# Mutations in a minibinder against a Pseudomonadota GTP-binding protein

The target is a GTP-binding protein from Pseudomonadota, or possibly one domain of it.

Target sequence: MPIEKHDLIHECPESKDTIHKLKMSDQHFAKLFEEYHNLQHEVHRIETEVETTSDEYLETQKKKRLSLKDQLSAIIKDYEASITS

Starting binder sequence: SLLNLLIGKTEEEIKEILKDVKKEYEKQGYTVVVDEDGDYLEIRNGKKVTMEIDVNIYELSDGVTAIDIYIFDKKENKTYVATYEQ

This is the structural model for those sequences.
């Protein structure tokens, strides 16, 4: 079975330029993005049964993923607002 | 290091290097699963993922190619990252 790539750019293609800029210029953003990316891969492996965990563990990881996505989205939104005339 | 082999390379070069990486890890007894495009590798020992190599290649609005390289080394719990333009 082929594995699928999971990253924020595919989820938010309208912000790809912003995401690229922030990954290059903001170490905090880059670290959060890296953590989100890693967690996306973990959740995907559990949901496709490559790895086996409890339902409770999976739910916990999904909540962490959502929290990271919310933090990344807030940074993206703030940056885009800061550069808009 | 593995990141040094990949950093600065074009899409075509990365895909060829990753084919060699796959072969080298398989020679050592790992199972290596590759995505359809050939730019994401999952290196497994049994059912346990020990390393992921995730290369994202996309075009920015101005036509510049952006390349992101992530190496998630689960065995040492370290991540190696490079982001650049071509």
């Amino acid at each position: 079975m082929p594995i699928e790539k999971h990253d924020l750019i595919h989820e938010c293609p309208e912000s790809k330029d912003t995401i690229h800029k922030l990954k290059m210029s903001d170490q905090h953003f880059a670290k959060l993005f890296e953590e989100y990316h890693n967690l996306q891969h973990e959740v995907h492996r559990i949901e496709t049964e490559v790895e086996t965990t409890s339902d409770e563990y999976l739910e916990t990881q999904k909540k962490k993923r959502l929290s990271l996505k919310d933090q990344l989205s807030a940074i993206i939104k703030d940056y885009e607002a800061s550069i808009t005339s | 290091s593995l990141l040094n082999l990949l950093i600065g390379k074009t899409e075509e070069e990365i895909k060829e290097i990753l084919k060699d990486v796959k072969k080298e890890y398989e020679k050592q007894g790992y199972t290596v699963v590759v995505d359809e495009d050939g730019d994401y590798l999952e290196i497994r020992n049994g059912k346990k993922v020990t390393m992921e190599i995730d290369v994202n290649i996309y075009e920015l609005s101005d036509g510049v190619t952006a390349i992101d390289i992530y190496i998630f080394d689960k065995k040492e719990n370290k991540t190696y990252v490079a982001t650049y333009e071509q």

All structures and binding outcomes described here are computed, and none has been measured.

## 1. L60Y

L60Y is predicted to bind far worse than the starting design, which serves as the reference. Leu60, on the binder's third strand, rests against His20 in a target helix. With tyrosine there, the binder cannot be placed reliably, so no new contacts can be described. The site may depend on leucine's particular size and shape.

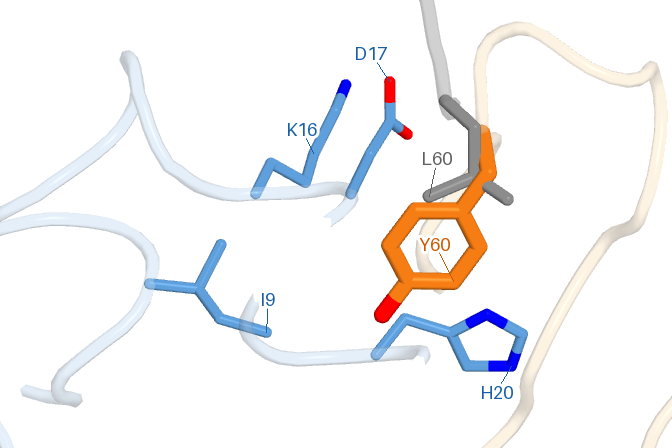
L60Y near target Ile9, Lys16, Asp17 and His20, with the old side chain gray, the new one orange and the target's residues blue. Only one of the repeated predictions is pictured each time, with dashes for its possible hydrogen bonds; a bond that most other predictions lack is treated as absent in the text.

## 2. V49Y/Y70M

The mutant V49Y/Y70M is predicted to bind about as well as the reference and is not kept. On the third strand, Tyr49 meets target Arg45 as valine did. On the fourth, Met70 retains the tyrosine's contacts with target Glu34 and His37 but lets go of Phe33. Hydrogen bonds lost elsewhere may be offset by new ones from binder Thr79 and Thr83.

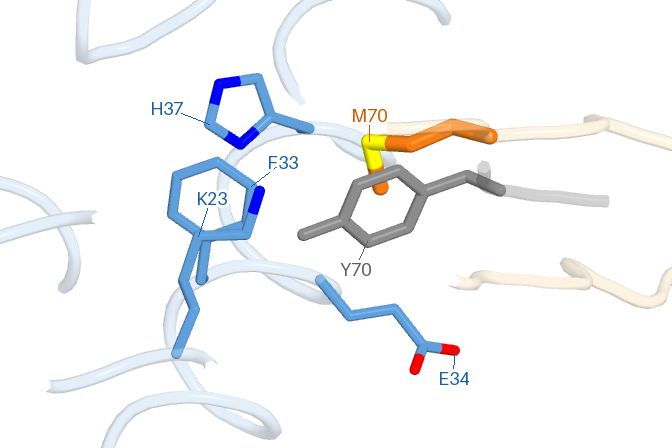
Y70M beside target Lys23, Phe33, Glu34 and His37.

## 3. L60F

L60F is a much poorer predicted binder. Leucine's contact with target His20 again gives way to a complex too uncertain to interpret. Since phenylalanine lacks tyrosine's hydroxyl, that group is unlikely to explain the earlier loss, and hydrophobicity alone appears insufficient here.

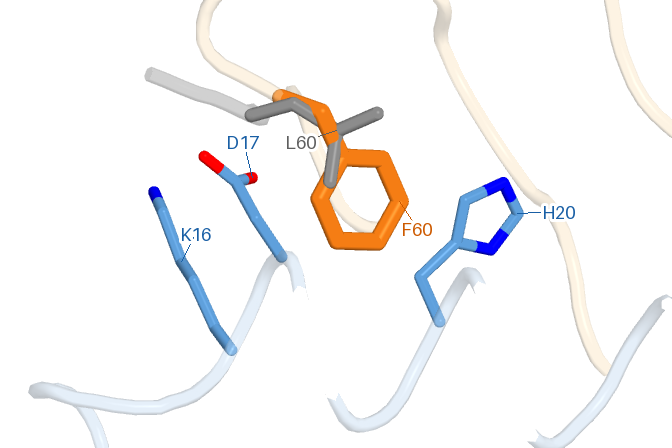
L60F with target Lys16, Asp17 and His20.

## 4. D39Y

D39Y leaves predicted binding essentially unchanged, and the reference stays. Asp39, in a binder loop, forms a salt bridge with target Lys5, whereas tyrosine finds no lasting partner. The bridge seems dispensable, as is common for ion pairs that must compete with water.

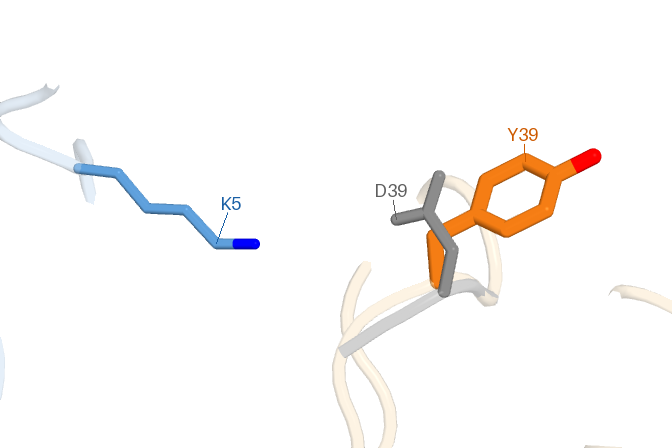
D39Y near target Lys5.

## 5. D54L/K74Y

Together, D54L and K74Y are predicted to diminish binding. Asp54, on the third strand, hydrogen-bonds to target His37 and His41; leucine cannot, and lies against target Lys5 instead. In a binder loop, Tyr74 trades lysine's hydrogen bond to target Asn38 for packing and a hydrogen bond with Arg45, also removing a like-charge pairing. The lost polar contacts may outweigh these gains, but neither mutation can be blamed individually.

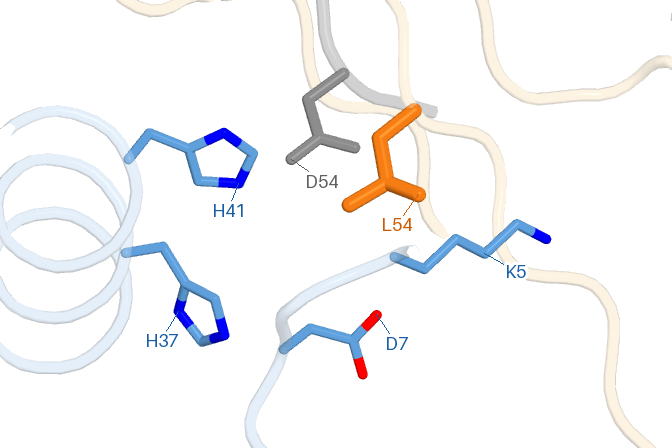
D54L among target Lys5, Asp7, His37 and His41.

## 6. N56E

Predicted binding holds steady with N56E, which is not adopted. Asn56, on the third strand, gives up its hydrogen bond to target Lys5, and the glutamate brings a negative charge close to target Asp7. Binder Phe72 also leaves target His41. These changes look unfavorable, yet their lack of effect suggests that the asparagine contributes little.

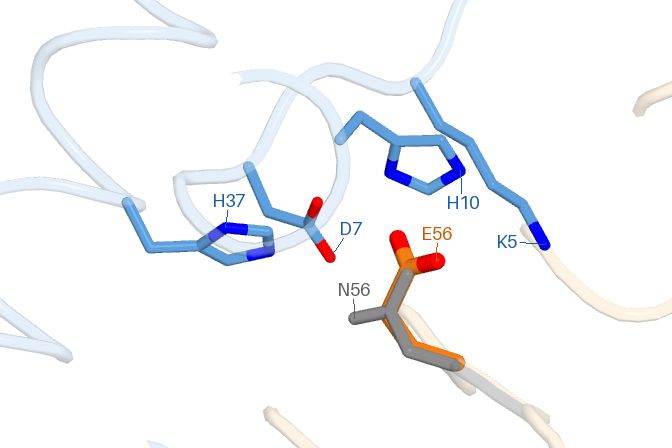
N56E with target Lys5, Asp7, His10 and His37.

## 7. N56T/L60H

N56T/L60H is predicted to diminish binding sharply. Thr56 loses the hydrogen bond to target Lys5 and makes no persistent contact, while His60 still touches target His20 and adds Asp17. Because the Lys5 bond was expendable in N56E, position 60 is the likelier cause, although this pair does not isolate it.

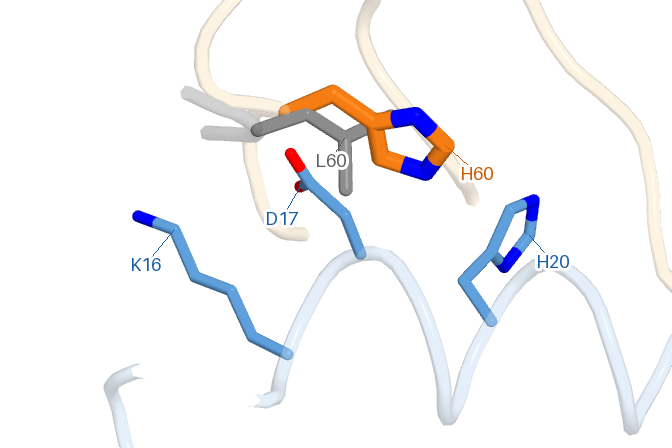
L60H beside target Lys16, Asp17 and His20.

## 8. L60K

On its own, L60K makes a far poorer predicted binder. Lysine lies against target His20 just as leucine does, and the accompanying loss of binder Phe72's contact with target His41 was harmless in N56E. The contacts therefore do not explain the drop. A flexible, charged chain may simply be a poor substitute for leucine's branched, nonpolar surface.

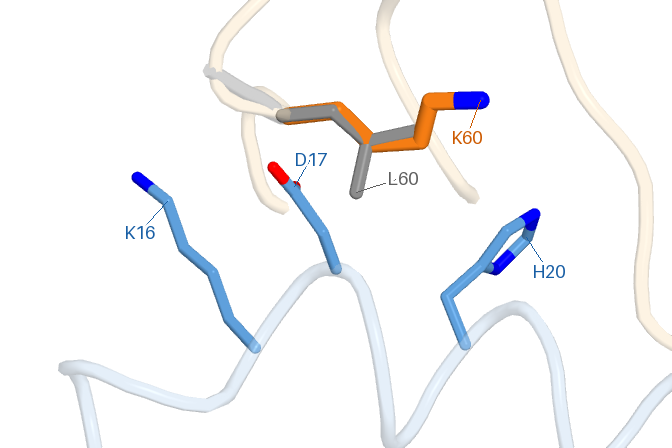
L60K near target Lys16, Asp17 and His20.

## 9. K47Q

K47Q makes no appreciable difference to predicted binding and is set aside. Lysine and glutamine alike only graze target Val50 from a binder loop, so the charge at this peripheral position seems unimportant.

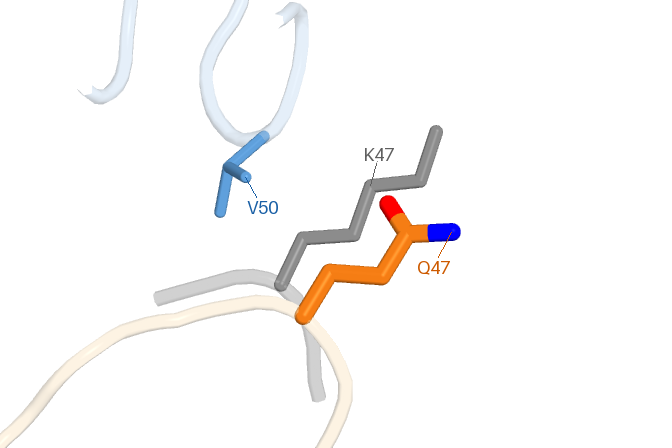
K47Q next to target Val50.

## 10. D39R/E59W

With D39R/E59W, predicted binding is about the same, so the starting design remains the reference. Arg39 forfeits the salt bridge to target Lys5, again without evident cost. On the third strand, Trp59 preserves glutamate's hydrogen bond to target Lys16. That bond comes from the binder's backbone, which probably explains why such a different side chain is tolerated.

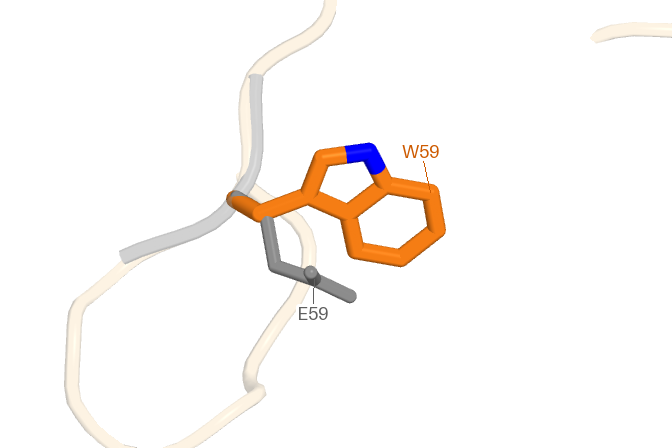
E59W, with no target residue close enough to be drawn.

## 11. Y70L

Y70L is predicted to boost binding and becomes the reference. Leucine keeps the tyrosine's contacts with target Phe33 and His37, though it draws back from Glu34. Elsewhere, binder Glu42 gains a salt bridge to target Arg45, and binder Tyr58 and Asp68 make new contacts with target Lys23, while the hydrogen bond from binder Asp54 to target His37 disappears. A compact hydrophobic side chain may let the strand settle more closely on the helix while still covering Phe33, which Met70 did not reach.

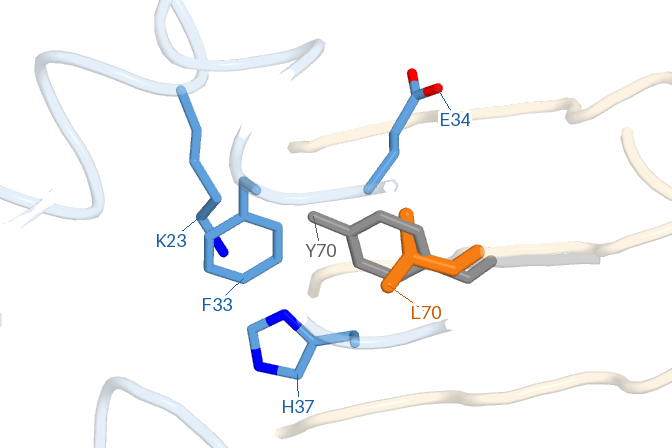
Y70L against target Lys23, Phe33, Glu34 and His37.

## 12. E36G/L60T

The mutant E36G/L60T is predicted to bind much worse than the new reference. Loop position 36 has no stable target contact as either glutamate or glycine. Thr60 still meets target His20, but binder Tyr40 loses target His41, and binder Glu42 loses target Arg45. The shorter, more polar threonine may fill leucine's place poorly, though added loop flexibility from glycine could also contribute.

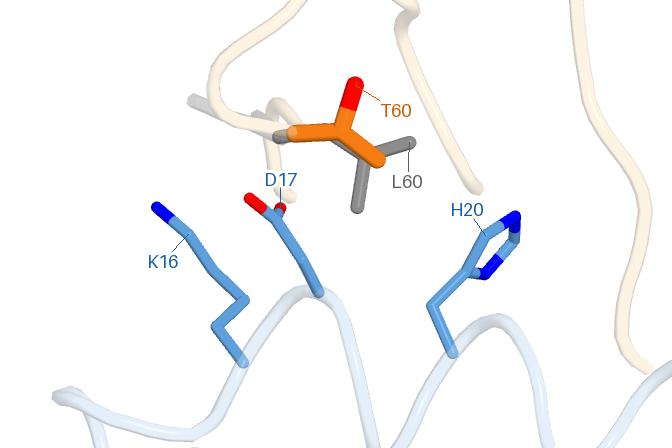
L60T with target Lys16, Asp17 and His20.

## 13. E36M/K74M

E36M/K74M is a poorer predicted binder. Met36 reaches target Pro2, where glutamate had no regular partner. Met74 drops lysine's hydrogen bond to target Asn38 and only brushes Arg45, and binder Glu42's salt bridge to that arginine is lost too. As in D54L/K74Y, relieving the like-charge pairing brings no net benefit, although a second mutation again obscures the role of position 74.

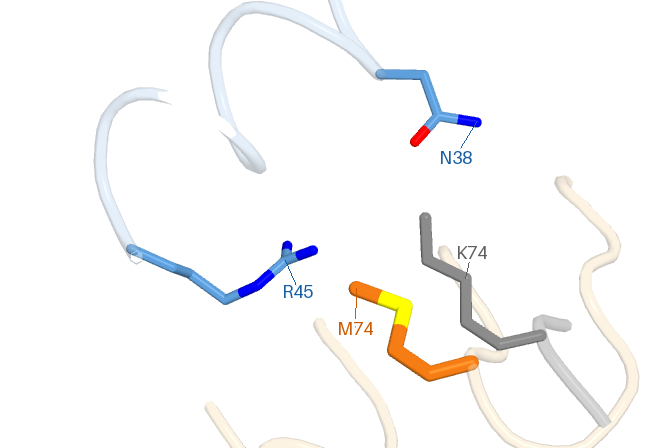
K74M near target Asn38 and Arg45.

## 14. E52D/L60M

Combining E52D with L60M is predicted to diminish binding. On the third strand, the shorter Asp52 maintains the salt bridge to target Arg45 but no longer lies against His41. Met60 keeps target His20 and adds Lys16, while binder Leu70 slips off target Phe33. The loss is smaller than with the other replacements of Leu60, perhaps because methionine resembles leucine most closely, but it cannot be divided between the two mutations.

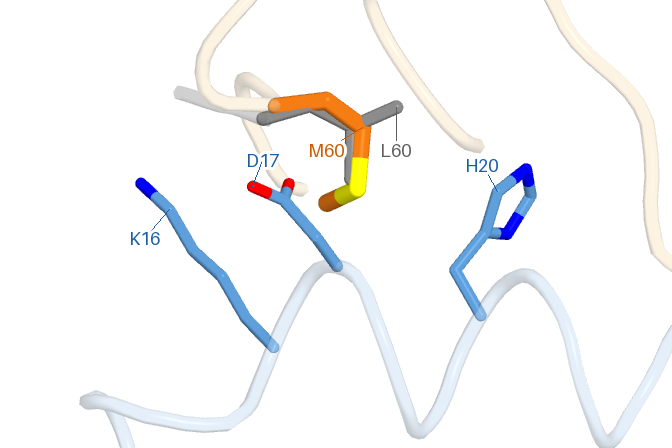
L60M beside target Lys16, Asp17 and His20.

## 15. N56M/V81T

N56M/V81T is a better predicted binder, and both mutations join Y70L in the reference. Asn56 had been only loosely touching target Lys5 and Asp7, whereas methionine lies along Asp7 and extends to Phe33. On the fifth strand, Thr81 exchanges valine's contact with target Glu34 for a hydrogen bond to Lys23, as binder Tyr58 loses its own bond to that lysine. Either the added nonpolar contact or the new hydrogen bond could account for the gain.

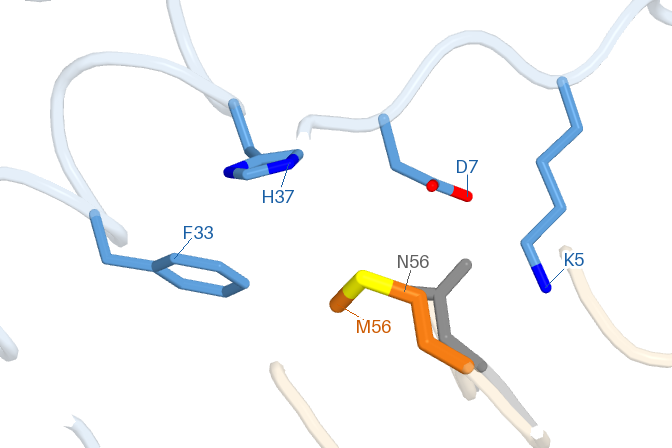
N56M with target Lys5, Asp7, Phe33 and His37.

## 16. T81I

T81I is predicted to bind worse than this reference. Isoleucine makes contact with target Phe33 and Glu34 but has no hydroxyl to bond with Lys23. Binder Tyr58 takes up a bond to the lysine while losing its packing against target Lys16 and His20, and binder Leu70 leaves target His37. Position 81 seems to suit a small polar residue better than a larger hydrophobic one, although this does not show how much V81T contributed earlier.

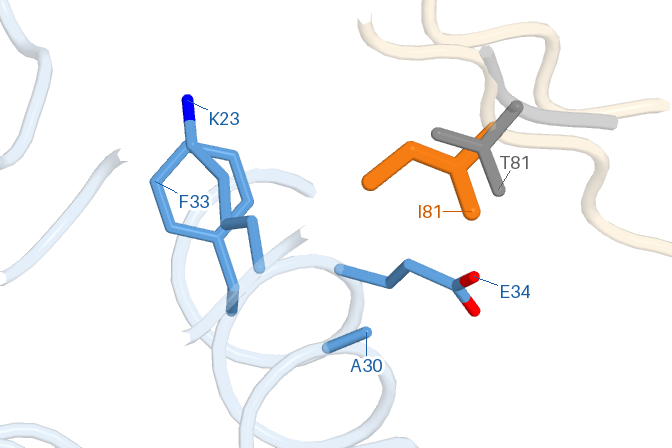
T81I among target Lys23, Ala30, Phe33 and Glu34.

## 17. D54W

Predicted binding is worse with D54W. Tryptophan spreads across target Asp7, His37 and His41 but gives up aspartate's hydrogen bond to His41, and a new bond from binder Tyr40 to that histidine apparently does not compensate. Together with D54L/K74Y, this suggests that a small polar group serves better than hydrophobic bulk beside these histidines.

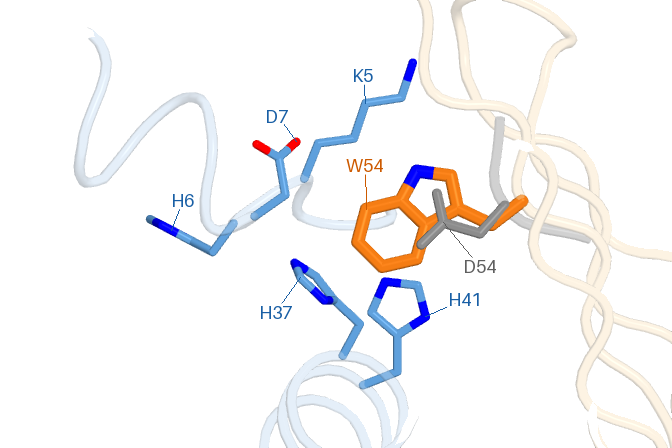
D54W with target Lys5, His6, Asp7, His37 and His41.

## 18. Y58E

Y58E yields a poorer predicted binder. Tyr58, on the third strand, lies against target Ile9, Lys16 and His20. Glutamate keeps Ile9 and Lys16, even forming a salt bridge with the lysine, but abandons His20. The ring's broad surface is probably worth more than the ion pair, particularly next to the nonpolar Ile9.

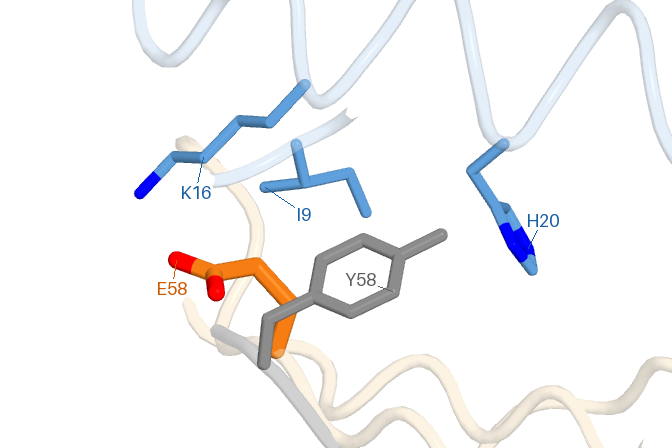
Y58E near target Ile9, Lys16 and His20.

## 19. D68L

D68L is predicted to bind better and is carried forward. Asp68, on the fourth strand, forms a salt bridge with target Lys23; leucine instead nestles against that lysine and target Phe33. Binder Met56 also gains target His37, and binder Tyr58 hydrogen-bonds to target His20, though some packing around His20 and Lys16 is lost. Leucine plausibly completes a hydrophobic cluster with binder Met56 and Leu70, using the lysine's hydrocarbon stem while binder Thr81 bonds to its charged tip.

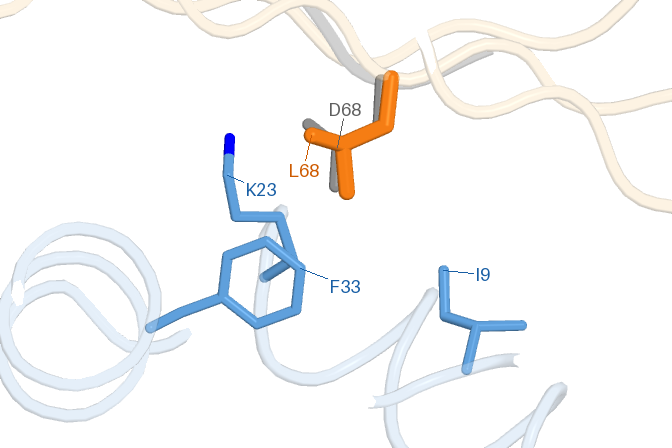
D68L beside target Ile9, Lys23 and Phe33.

## The final design and what the target favors

The best design carries N56M/D68L/Y70L/V81T. It is predicted to bind far better than the starting design, and its interface is modelled with confidence.

Final binder sequence: SLLNLLIGKTEEEIKEILKDVKKEYEKQGYTVVVDEDGDYLEIRNGKKVTMEIDVMIYELSDGVTAILILIFDKKENKTYTATYEQ

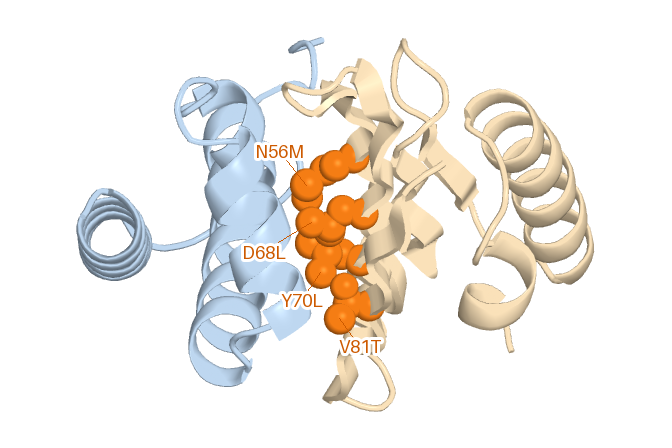
The final complex, with the target pale blue, the binder pale orange and side chains that differ from the start as orange spheres.

The predictions favor a binder that lays its strands across the target's helices and covers target Phe33 with medium-sized hydrophobic side chains. Leucine at binder positions 68 and 70 each improves predicted binding on its own. Met56 joins them, though its benefit is seen only together with Thr81. At position 81, a hydroxyl that bonds to target Lys23 is preferred to isoleucine.

Around target His20, the predictions favor retaining binder Tyr58 and especially Leu60. Every mutant that replaces this leucine is a poorer predicted binder, whether the substitute is aromatic, charged, polar or methionine. Toward target Asn38, His41 and Arg45, the favored surface is polar, with binder Asp54 bonding to the histidine and Glu42 and Glu52 pairing with the arginine. Keeping binder Glu52 and Lys74 is prudent, though the evidence comes only from double mutants.

The changes to avoid are replacing Leu60, adding hydrophobic bulk at binder positions 54 or 81, and trading the ring of Tyr58 for a charge. Binder positions 39, 47 and 59 appear tolerant. Salt bridges are not a goal in themselves: the predictions are indifferent to the one from binder Asp39 and favor exchanging the one from binder Asp68 for nonpolar contact with target Phe33.